Supplementary Note: Predicted effects of edits to an antibody Fv against a DUF7678 domain-containing protein

The target was the DUF7678 domain-containing protein from Eubacteriales.

Target sequence: MWKDGIIDGYRYQVKVFDEGSEFGINGGRISKLWMQKDGKEAANYDRGWDVRPTGKAKAAYEKLLAMYN

Starting antibody, the first parent sequence (heavy chain H:, light chain L:, each numbered sequentially): VH: QVQLQESGPGLVKPSETLSLTCTVSGGLNDDDDSTWIRQPPGKGLEWIGYIFGRERTKYNPSLKSRVTISVDTSKSQFSLKLSSVTAADTAVYYCATTVFKSSTKDYAIDVWGHGTTVTVSS VL: DIQMTQSPSSVSASVGDRVTITCRASQGISKSLAWYQQKPGKAPKLLIYAASYLQSGVPSRFSGSGSGTDFTLTISSLQPEDFATYYCQQVRSSRTTFGQGTKVEIK

The two are predicted to dock like this:
Amino acid sequence: MWKDGIIDGYRYQVKVFDEGSEFGINGGRISKLWMQKDGKEAANYDRGWDVRPTGKAKAAYEKLLAMYN
Amino acid sequence: QVQLQESGPGLVKPSETLSLTCTVSGGLNDDDDSTWIRQPPGKGLEWIGYIFGRERTKYNPSLKSRVTISVDTSKSQFSLKLSSVTAADTAVYYCATTVFKSSTKDYAIDVWGHGTTVTVSS
Amino acid sequence: DIQMTQSPSSVSASVGDRVTITCRASQGISKSLAWYQQKPGKAPKLLIYAASYLQSGVPSRFSGSGSGTDFTLTISSLQPEDFATYYCQQVRSSRTTFGQGTKVEIK
């Protein structure tokens, strides 16, 4: 199930399963995660990271983990 | 049952842009990865990339600088553009859907298009 | 990237033969491996996913096994319609890769 919104100014999209899996972030329920701010990609995860969140994006990402993972 | 059909020019000149469209019967499924794969004559399968969440892409690093995959939800289509083509880009191009199999919690390419041959020639 | 190596490159076999094809990953992929069958002029068709699970409609003479780096596709009794090229694919990474293919030919 896709969830989307804005957190700490970052636009995000997450694909969330009912249960954790090996493909989820930290074995969790988030299987895909994307974040963007000001036209710049801040995170991109799908079976691994293409863009890891850093700085303020990482703090926002940790909130997404708490909300959905 | 979802069916996929590729369309586009079969002949492309070197240095130009190859452009293909995949039409998805029954509409695009946001849960699936809309995927492009190619096969040069007499050779194996090469993954090109996919689009997910309707706007997010991942590409084969060897092609990344030349590839764009996009979606048109109003037409139930996703597309491939490959720029600056050479003879090495001659192949059968397939669109496909990659799905997460919930019972095994693993991925597979479930449905393939019929394939369209693209020849790069002067 | 995870490289997938198939062997043999080709096999000549008769109807009724047991055919075994192997696929080796350059690093561990757990059970995240699929097998595809491709006949000349046709798109590939999914046979097996998650290393050992048959896709709906695939005959039970096809089986898959393995985990980690070493995987096997077995056709227990080769039929005329099984002469084709077979590909493995690792799906552990989003940067998915295929083996080079194994052609099963009439002896």

All structures and all changes in binding described here were predicted by computation; none was measured.

Mutant 1. The edits were H:Lys105→Thr in CDR-H3 and L:Arg92→Ala in CDR-L3. In the parent sequence, H:Lys105 formed a salt bridge with target Glu19, hydrogen-bonded to the backbone of target Gly20 and packed against target Ser21, while L:Arg92 paired with target Glu22. The mutant was less likely to bind, by the model, and the parent sequence was retained. The new side chains could not be placed reliably. A plausible reason is that both edits removed a positive charge facing an acidic target loop.

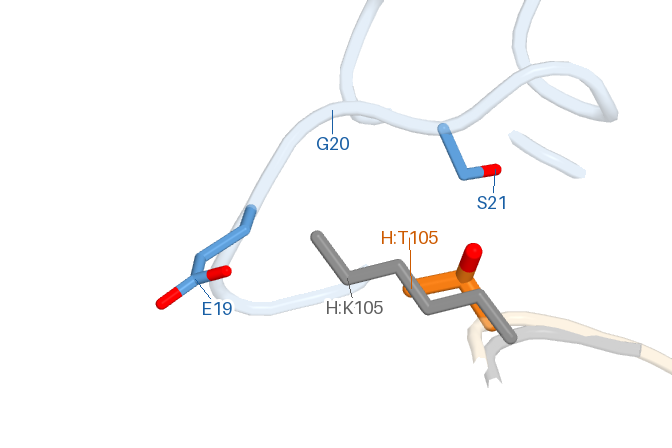
Close-up of H:Lys105→Thr with target Glu19, Gly20 and Ser21; the old side chain is gray, the new one orange and the target residues blue. Here and below, any dashes link polar atoms that lie close in one sampled model; a bond that most other predictions lack is treated as absent in the text.

Mutant 2. H:Lys105→Ala was made alone, again removing the side chain that reached target Glu19, Gly20 and Ser21. Predicted affinity was essentially unchanged, and the parent sequence stayed in place. H:Ala105 made only marginal contact with target Ser21 and Phe23. The salt bridge therefore appeared to contribute little by itself, perhaps because a charge pair at an exposed loop gains little over contact with water.

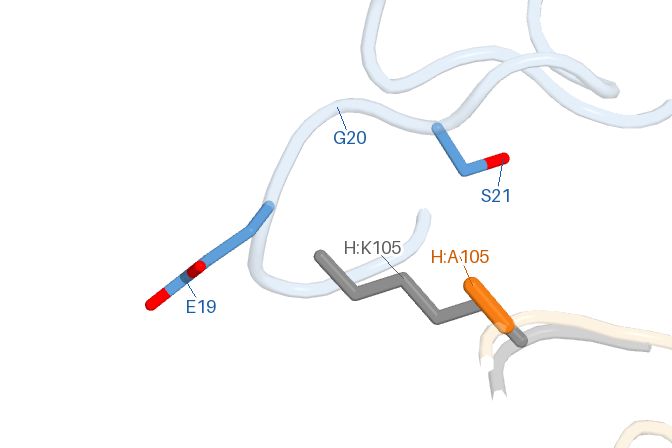
Close-up of H:Lys105→Ala with target Glu19, Gly20 and Ser21.

Mutant 3. L:Arg92→Ile replaced the CDR-L3 arginine that packed against target Glu22 and formed a salt bridge with it. The model saw no real difference in binding, so the parent sequence was not replaced. L:Ile92 packed on target Phe23 instead, and L:Ser30 and L:Ser32 gained hydrogen bonds to Glu22. Nonpolar contact and these new hydrogen bonds may have offset the lost charge pair.

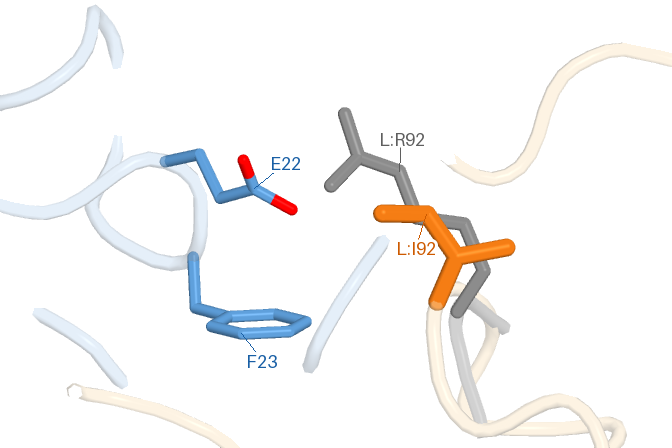
Close-up of L:Arg92→Ile with target Glu22 and Phe23.

Mutant 4. H:Tyr107→Arg changed a CDR-H3 residue whose ring packed on target Phe23 and Arg47. The edit was predicted to destabilize the complex, and the parent sequence was kept. No dependable contacts could be assigned to H:Arg107. The likely reason is that the edit gave up an aromatic ring beside Phe23 and brought a positive charge towards target Arg47.

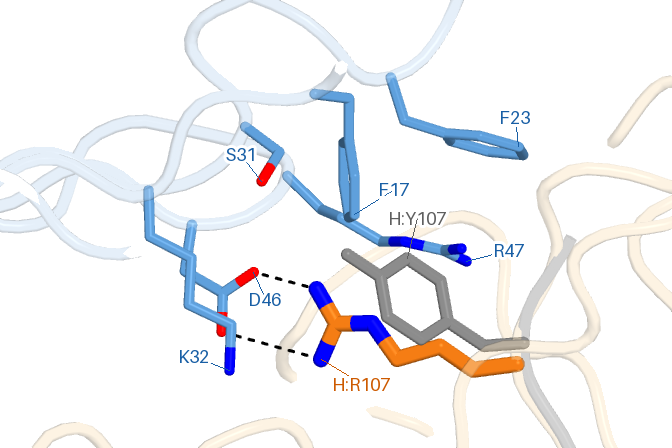
Close-up of H:Tyr107→Arg with target Phe17, Phe23, Ser31, Lys32, Asp46 and Arg47.

Mutant 5. Two heavy-chain edits were combined: H:Gly53→Asp in CDR-H2 and H:Phe100→Leu in CDR-H3. H:Gly53 had only slight contact with target Trp2 and Gln13, whereas H:Phe100 packed on target Phe17. Predicted affinity was lower, and the parent sequence carried on. Neither new residue was positioned with confidence. Loss of the aromatic ring facing Phe17 may have contributed, but the two edits were not separated.

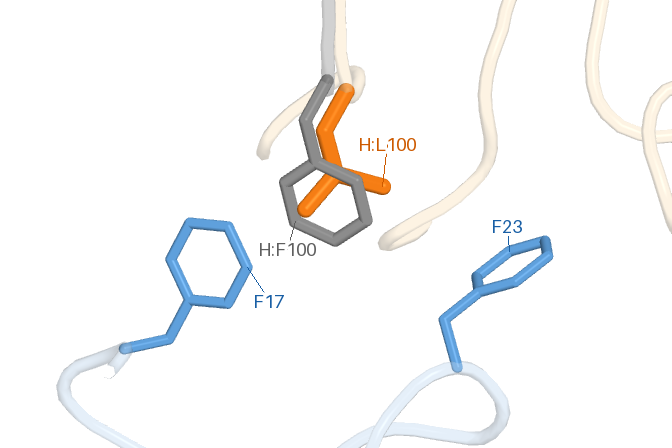
Close-up of H:Phe100→Leu with target Phe17 and Phe23.

Mutant 6. H:Phe52→Val shortened a CDR-H2 side chain that packed on target Trp2 and Lys32. Binding was predicted to be about as good as before, and the parent sequence was unchanged. H:Val52 still packed on Trp2 but no longer on Lys32. Elsewhere, L:Arg95 gained a salt bridge with target Asp50. The smaller nonpolar side chain seemed to preserve enough contact with Trp2, so the phenyl ring was not essential here.

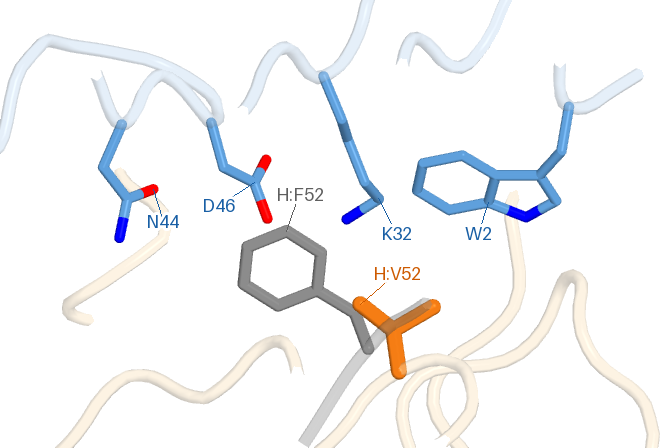
Close-up of H:Phe52→Val with target Trp2, Lys32, Asn44 and Asp46.

Mutant 7. The edits were H:Thr104→Val in CDR-H3 and L:Ser32→Ala in CDR-L1. H:Thr104 had no lasting contact with the target, and L:Ser32 only grazed target Phe23. This mutant was more likely to bind, by the model, and became the new parent sequence. L:Ala32 now packed on Phe23, and H:Val104 lightly touched target Phe17. Both edits replaced a hydroxyl with nonpolar surface near a phenylalanine, which may explain the gain, although their shares are unknown.

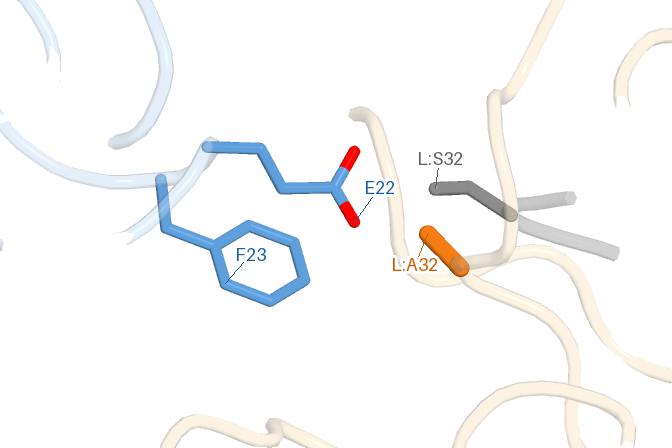
Close-up of L:Ser32→Ala with target Glu22 and Phe23.

Mutant 8. H:Asp33→Trp in CDR-H1 was paired with H:Arg56→Ile in CDR-H2. In the parent sequence, H:Asp33 formed salt bridges with target Lys15 and Lys32, and H:Arg56 packed on target Trp34. The pair was predicted to destabilize the complex strongly, and the parent sequence was kept. Neither replacement had a reliable position. Exchanging a small acid that faced two lysines for a large uncharged ring probably mattered, though the contribution of H:Ile56 cannot be excluded.

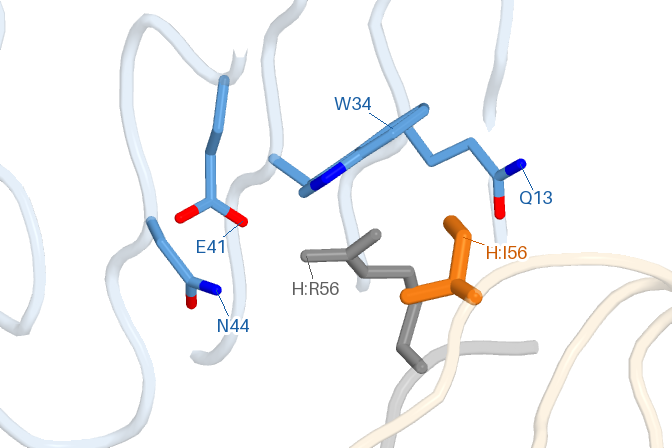
Close-up of H:Arg56→Ile with target Gln13, Trp34, Glu41 and Asn44.

Mutant 9. Two CDR-H3 aromatics were replaced, by H:Phe100→Ile and H:Tyr107→Glu. H:Phe100 had packed on target Met1, Lys15 and Phe17; H:Tyr107 had packed on target Phe23 and Arg47 and hydrogen-bonded to target Ser31. Predicted affinity fell, and the parent sequence remained. H:Glu107 formed a salt bridge with target Lys32, but H:Ile100 held no steady contact and the antibody shifted on the target. The new charge pair apparently did not repay the loss of two aromatic rings.

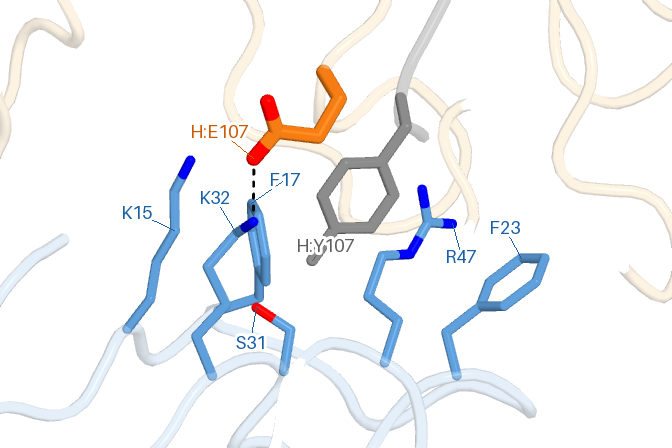
Close-up of H:Tyr107→Glu with target Lys15, Phe17, Phe23, Ser31, Lys32 and Arg47.

Mutant 10. H:Tyr107→Ile was combined with L:Lys31→Leu in CDR-L1. H:Tyr107 again contacted target Phe23, Arg47 and Ser31, while L:Lys31 lay at the edge of target Glu22. The mutant was less likely to bind, by the model, leaving the parent sequence as it was. H:Ile107 still packed on Phe23 and Arg47 but lost the hydrogen bond to Ser31, and L:Leu31 packed on Glu22. The binding pose also moved, and H:Phe100 left target Phe17. Losing the tyrosine's polar group and placing leucine against an acid may both have counted.

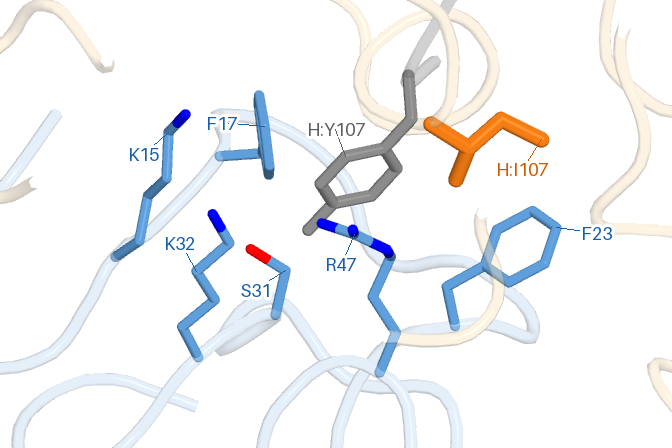
Close-up of H:Tyr107→Ile with target Lys15, Phe17, Phe23, Ser31, Lys32 and Arg47.

Mutant 11. The edits were H:Phe52→Ile in CDR-H2 and H:Ser103→Thr in CDR-H3. H:Phe52 packed on target Trp2 and Lys32, and H:Ser103 was only marginally in contact with target Asp18. The complex was predicted to be less stable, and the parent sequence was retained. H:Ile52 kept Trp2 alone, while H:Thr103 packed on target Phe17 and Ser21. The pose shifted, costing H:Phe100 its packing on Phe17 and H:Lys105 its salt bridge with target Glu19. The extra bulk at H:103 may have disturbed the loop, but this pair does not prove it.

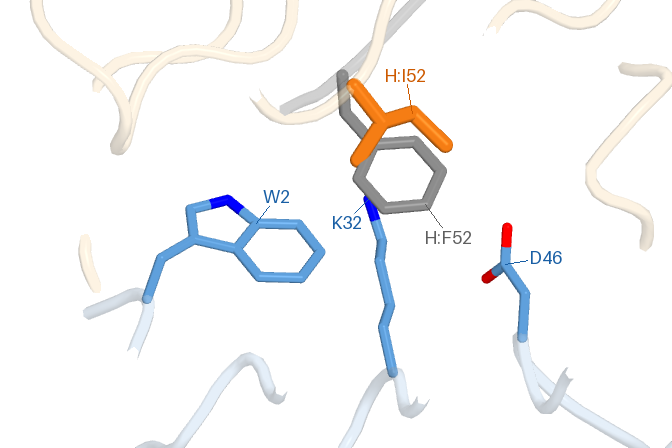
Close-up of H:Phe52→Ile with target Trp2, Lys32 and Asp46.

Mutant 12. H:Asp106→Gly in CDR-H3 was joined by L:Ser93→Thr in CDR-L3. H:Asp106 lay at the margin of target Phe17 and Phe23, and L:Ser93 at the margin of target Arg47. Predicted affinity was higher, and this mutant became the parent sequence. Direct contacts at both sites stayed slight, so they explain little of the gain. H:Asp33 did acquire a salt bridge with Arg47, and removing an acid from beside two phenylalanines may have helped.

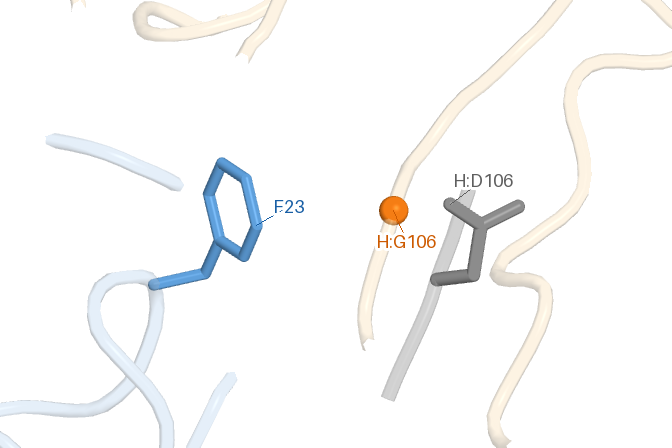
Close-up of H:Asp106→Gly with target Phe23.

Mutant 13. H:Tyr107→Phe removed only a hydroxyl from the CDR-H3 ring that packed on target Phe23 and Arg47, and L:Arg95→Leu removed a CDR-L3 salt bridge with target Asp50. Binding was predicted to be weaker, so the parent sequence was not changed. H:Phe107 packed on the same two residues, whereas L:Leu95 made no steady contact. The lost charge pair is the clearest difference, but an effect of the missing hydroxyl cannot be ruled out.

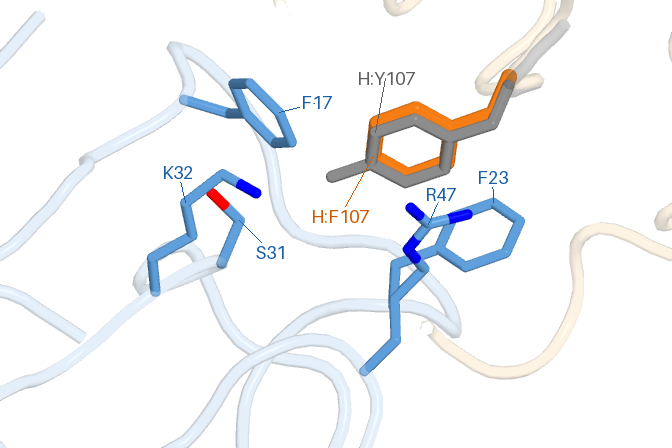
Close-up of H:Tyr107→Phe with target Phe17, Phe23, Ser31, Lys32 and Arg47.

Mutant 14. H:Phe52→Asp placed an acid in CDR-H2 where the phenylalanine packed on target Trp2 and Lys32. The edit was predicted to stabilize the complex, and the mutant became the parent sequence. H:Asp52 still touched both residues and added a salt bridge with Lys32, despite lying near the like charge of target Asp46. H:Arg54 now packed on Trp2 and target Gln13 and paired with target Asp4. The likely advantage was a negative charge beside a lysine.

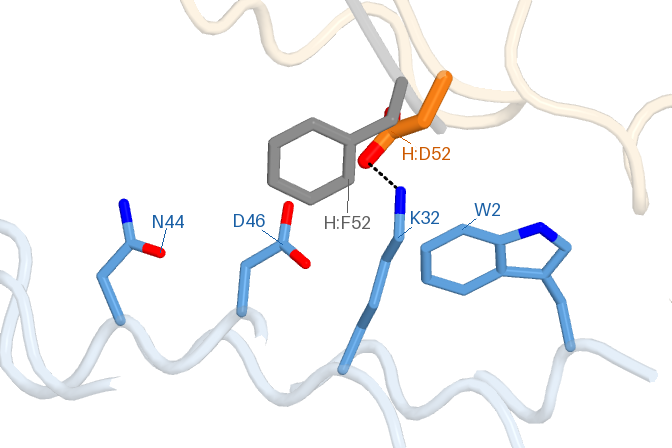
Close-up of H:Phe52→Asp with target Trp2, Lys32, Asn44 and Asp46.

Mutant 15. H:Arg54→Thr shortened the CDR-H2 side chain that packed on target Trp2 and Gln13 and formed a salt bridge with target Asp4. Predicted affinity was level with that of the parent sequence, which was kept. H:Thr54 still packed on Trp2 and Gln13 but lost the charge pair. Those remaining contacts seemed sufficient, suggesting that the salt bridge with Asp4 added little.

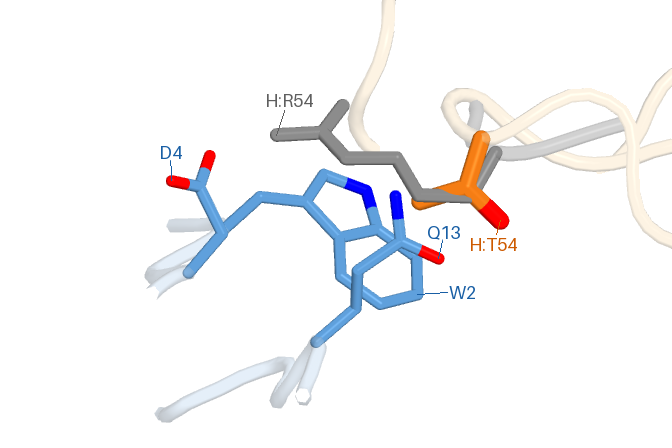
Close-up of H:Arg54→Thr with target Trp2, Asp4 and Gln13.

Mutant 16. H:Arg54→Tyr and H:Tyr107→Trp were introduced together. H:Arg54 had the contacts just described, and H:Tyr107 packed on target Phe17, Phe23 and Arg47. The model gave no meaningful change in binding, and the parent sequence stood. H:Tyr54 packed on target Trp2, Asp4 and Gln13 and hydrogen-bonded to Asp4; H:Trp107 packed on the same three residues as the tyrosine. Retaining an aromatic ring at H:107 probably preserved that contact.

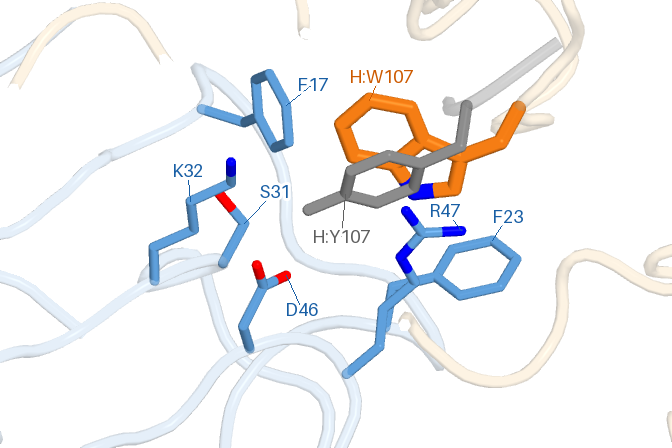
Close-up of H:Tyr107→Trp with target Phe17, Phe23, Ser31, Lys32, Asp46 and Arg47.

Mutant 17. The edits were H:Asp33→His in CDR-H1 and H:Ser103→Asn in CDR-H3. H:Asp33 formed a salt bridge with target Lys32; H:Ser103 packed on target Phe17 and made a backbone hydrogen bond to target Asp18. The mutant was much less likely to bind, by the model, and the parent sequence was retained. H:His33 kept only a hydrogen bond to Lys32, and H:Asn103 packed on Phe17 and target Ser21. The pose shifted, and H:Tyr107 lost target Phe23. Loss of the acid's negative charge is a reasonable partial explanation.

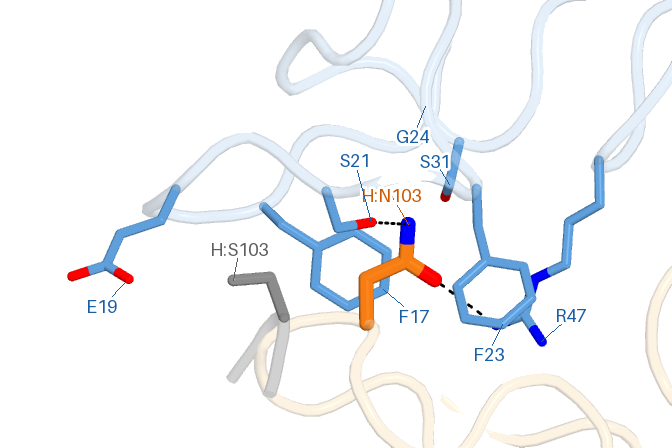
Close-up of H:Ser103→Asn with target Phe17, Glu19, Ser21, Phe23, Gly24, Ser31 and Arg47.

The overall best design was mutant 14, which combined H:Phe52→Asp, H:Thr104→Val, H:Asp106→Gly, L:Ser32→Ala and L:Ser93→Thr. It was predicted to bind far better than the starting antibody.

Final sequence: VH: QVQLQESGPGLVKPSETLSLTCTVSGGLNDDDDSTWIRQPPGKGLEWIGYIDGRERTKYNPSLKSRVTISVDTSKSQFSLKLSSVTAADTAVYYCATTVFKSSVKGYAIDVWGHGTTVTVSS VL: DIQMTQSPSSVSASVGDRVTITCRASQGISKALAWYQQKPGKAPKLLIYAASYLQSGVPSRFSGSGSGTDFTLTISSLQPEDFATYYCQQVRTSRTTFGQGTKVEIK

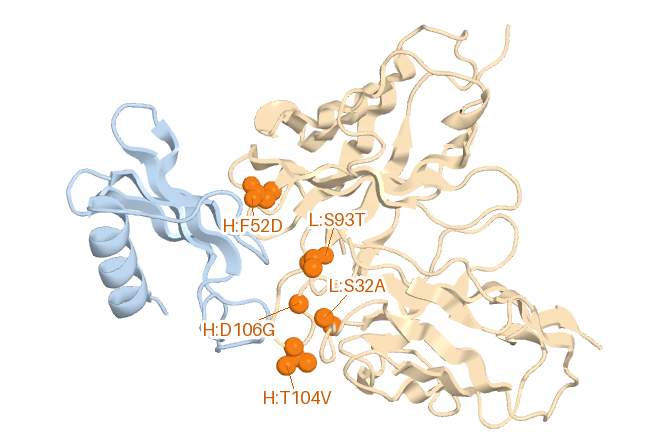
The whole final complex, with the target in pale blue, the antibody in pale orange and the side chains that differ from the start as orange spheres.

What this target wants from a binder. The predictions favored acids in the heavy chain facing the target's lysines. H:Asp52, supported by a single edit, paired with target Lys32; valine was merely tolerated there. H:Asp33 also looked important, since both pairs that replaced it did far worse, although neither isolated it. At H:107, a polar aromatic was favored against target Phe17, Phe23 and Arg47: tyrosine and tryptophan held up, while arginine alone was harmful. Glutamate, isoleucine and phenylalanine also appeared in weaker mutants, but always with a second edit. Phenylalanine at H:100 was worth keeping against Phe17, with the same reservation. Small residues suited the edges: alanine at L:32 beside Phe23, glycine at H:106 and serine at H:103, all judged from paired edits. The basic residues H:Lys105, L:Arg92 and H:Arg54 each tolerated some replacement, but removing the first two together was costly. L:Arg95, which can pair with target Asp50, is best kept until tested alone. The predictions advised against a positive charge at H:107, loss of the acid at H:33, and stripping several charged contacts at once.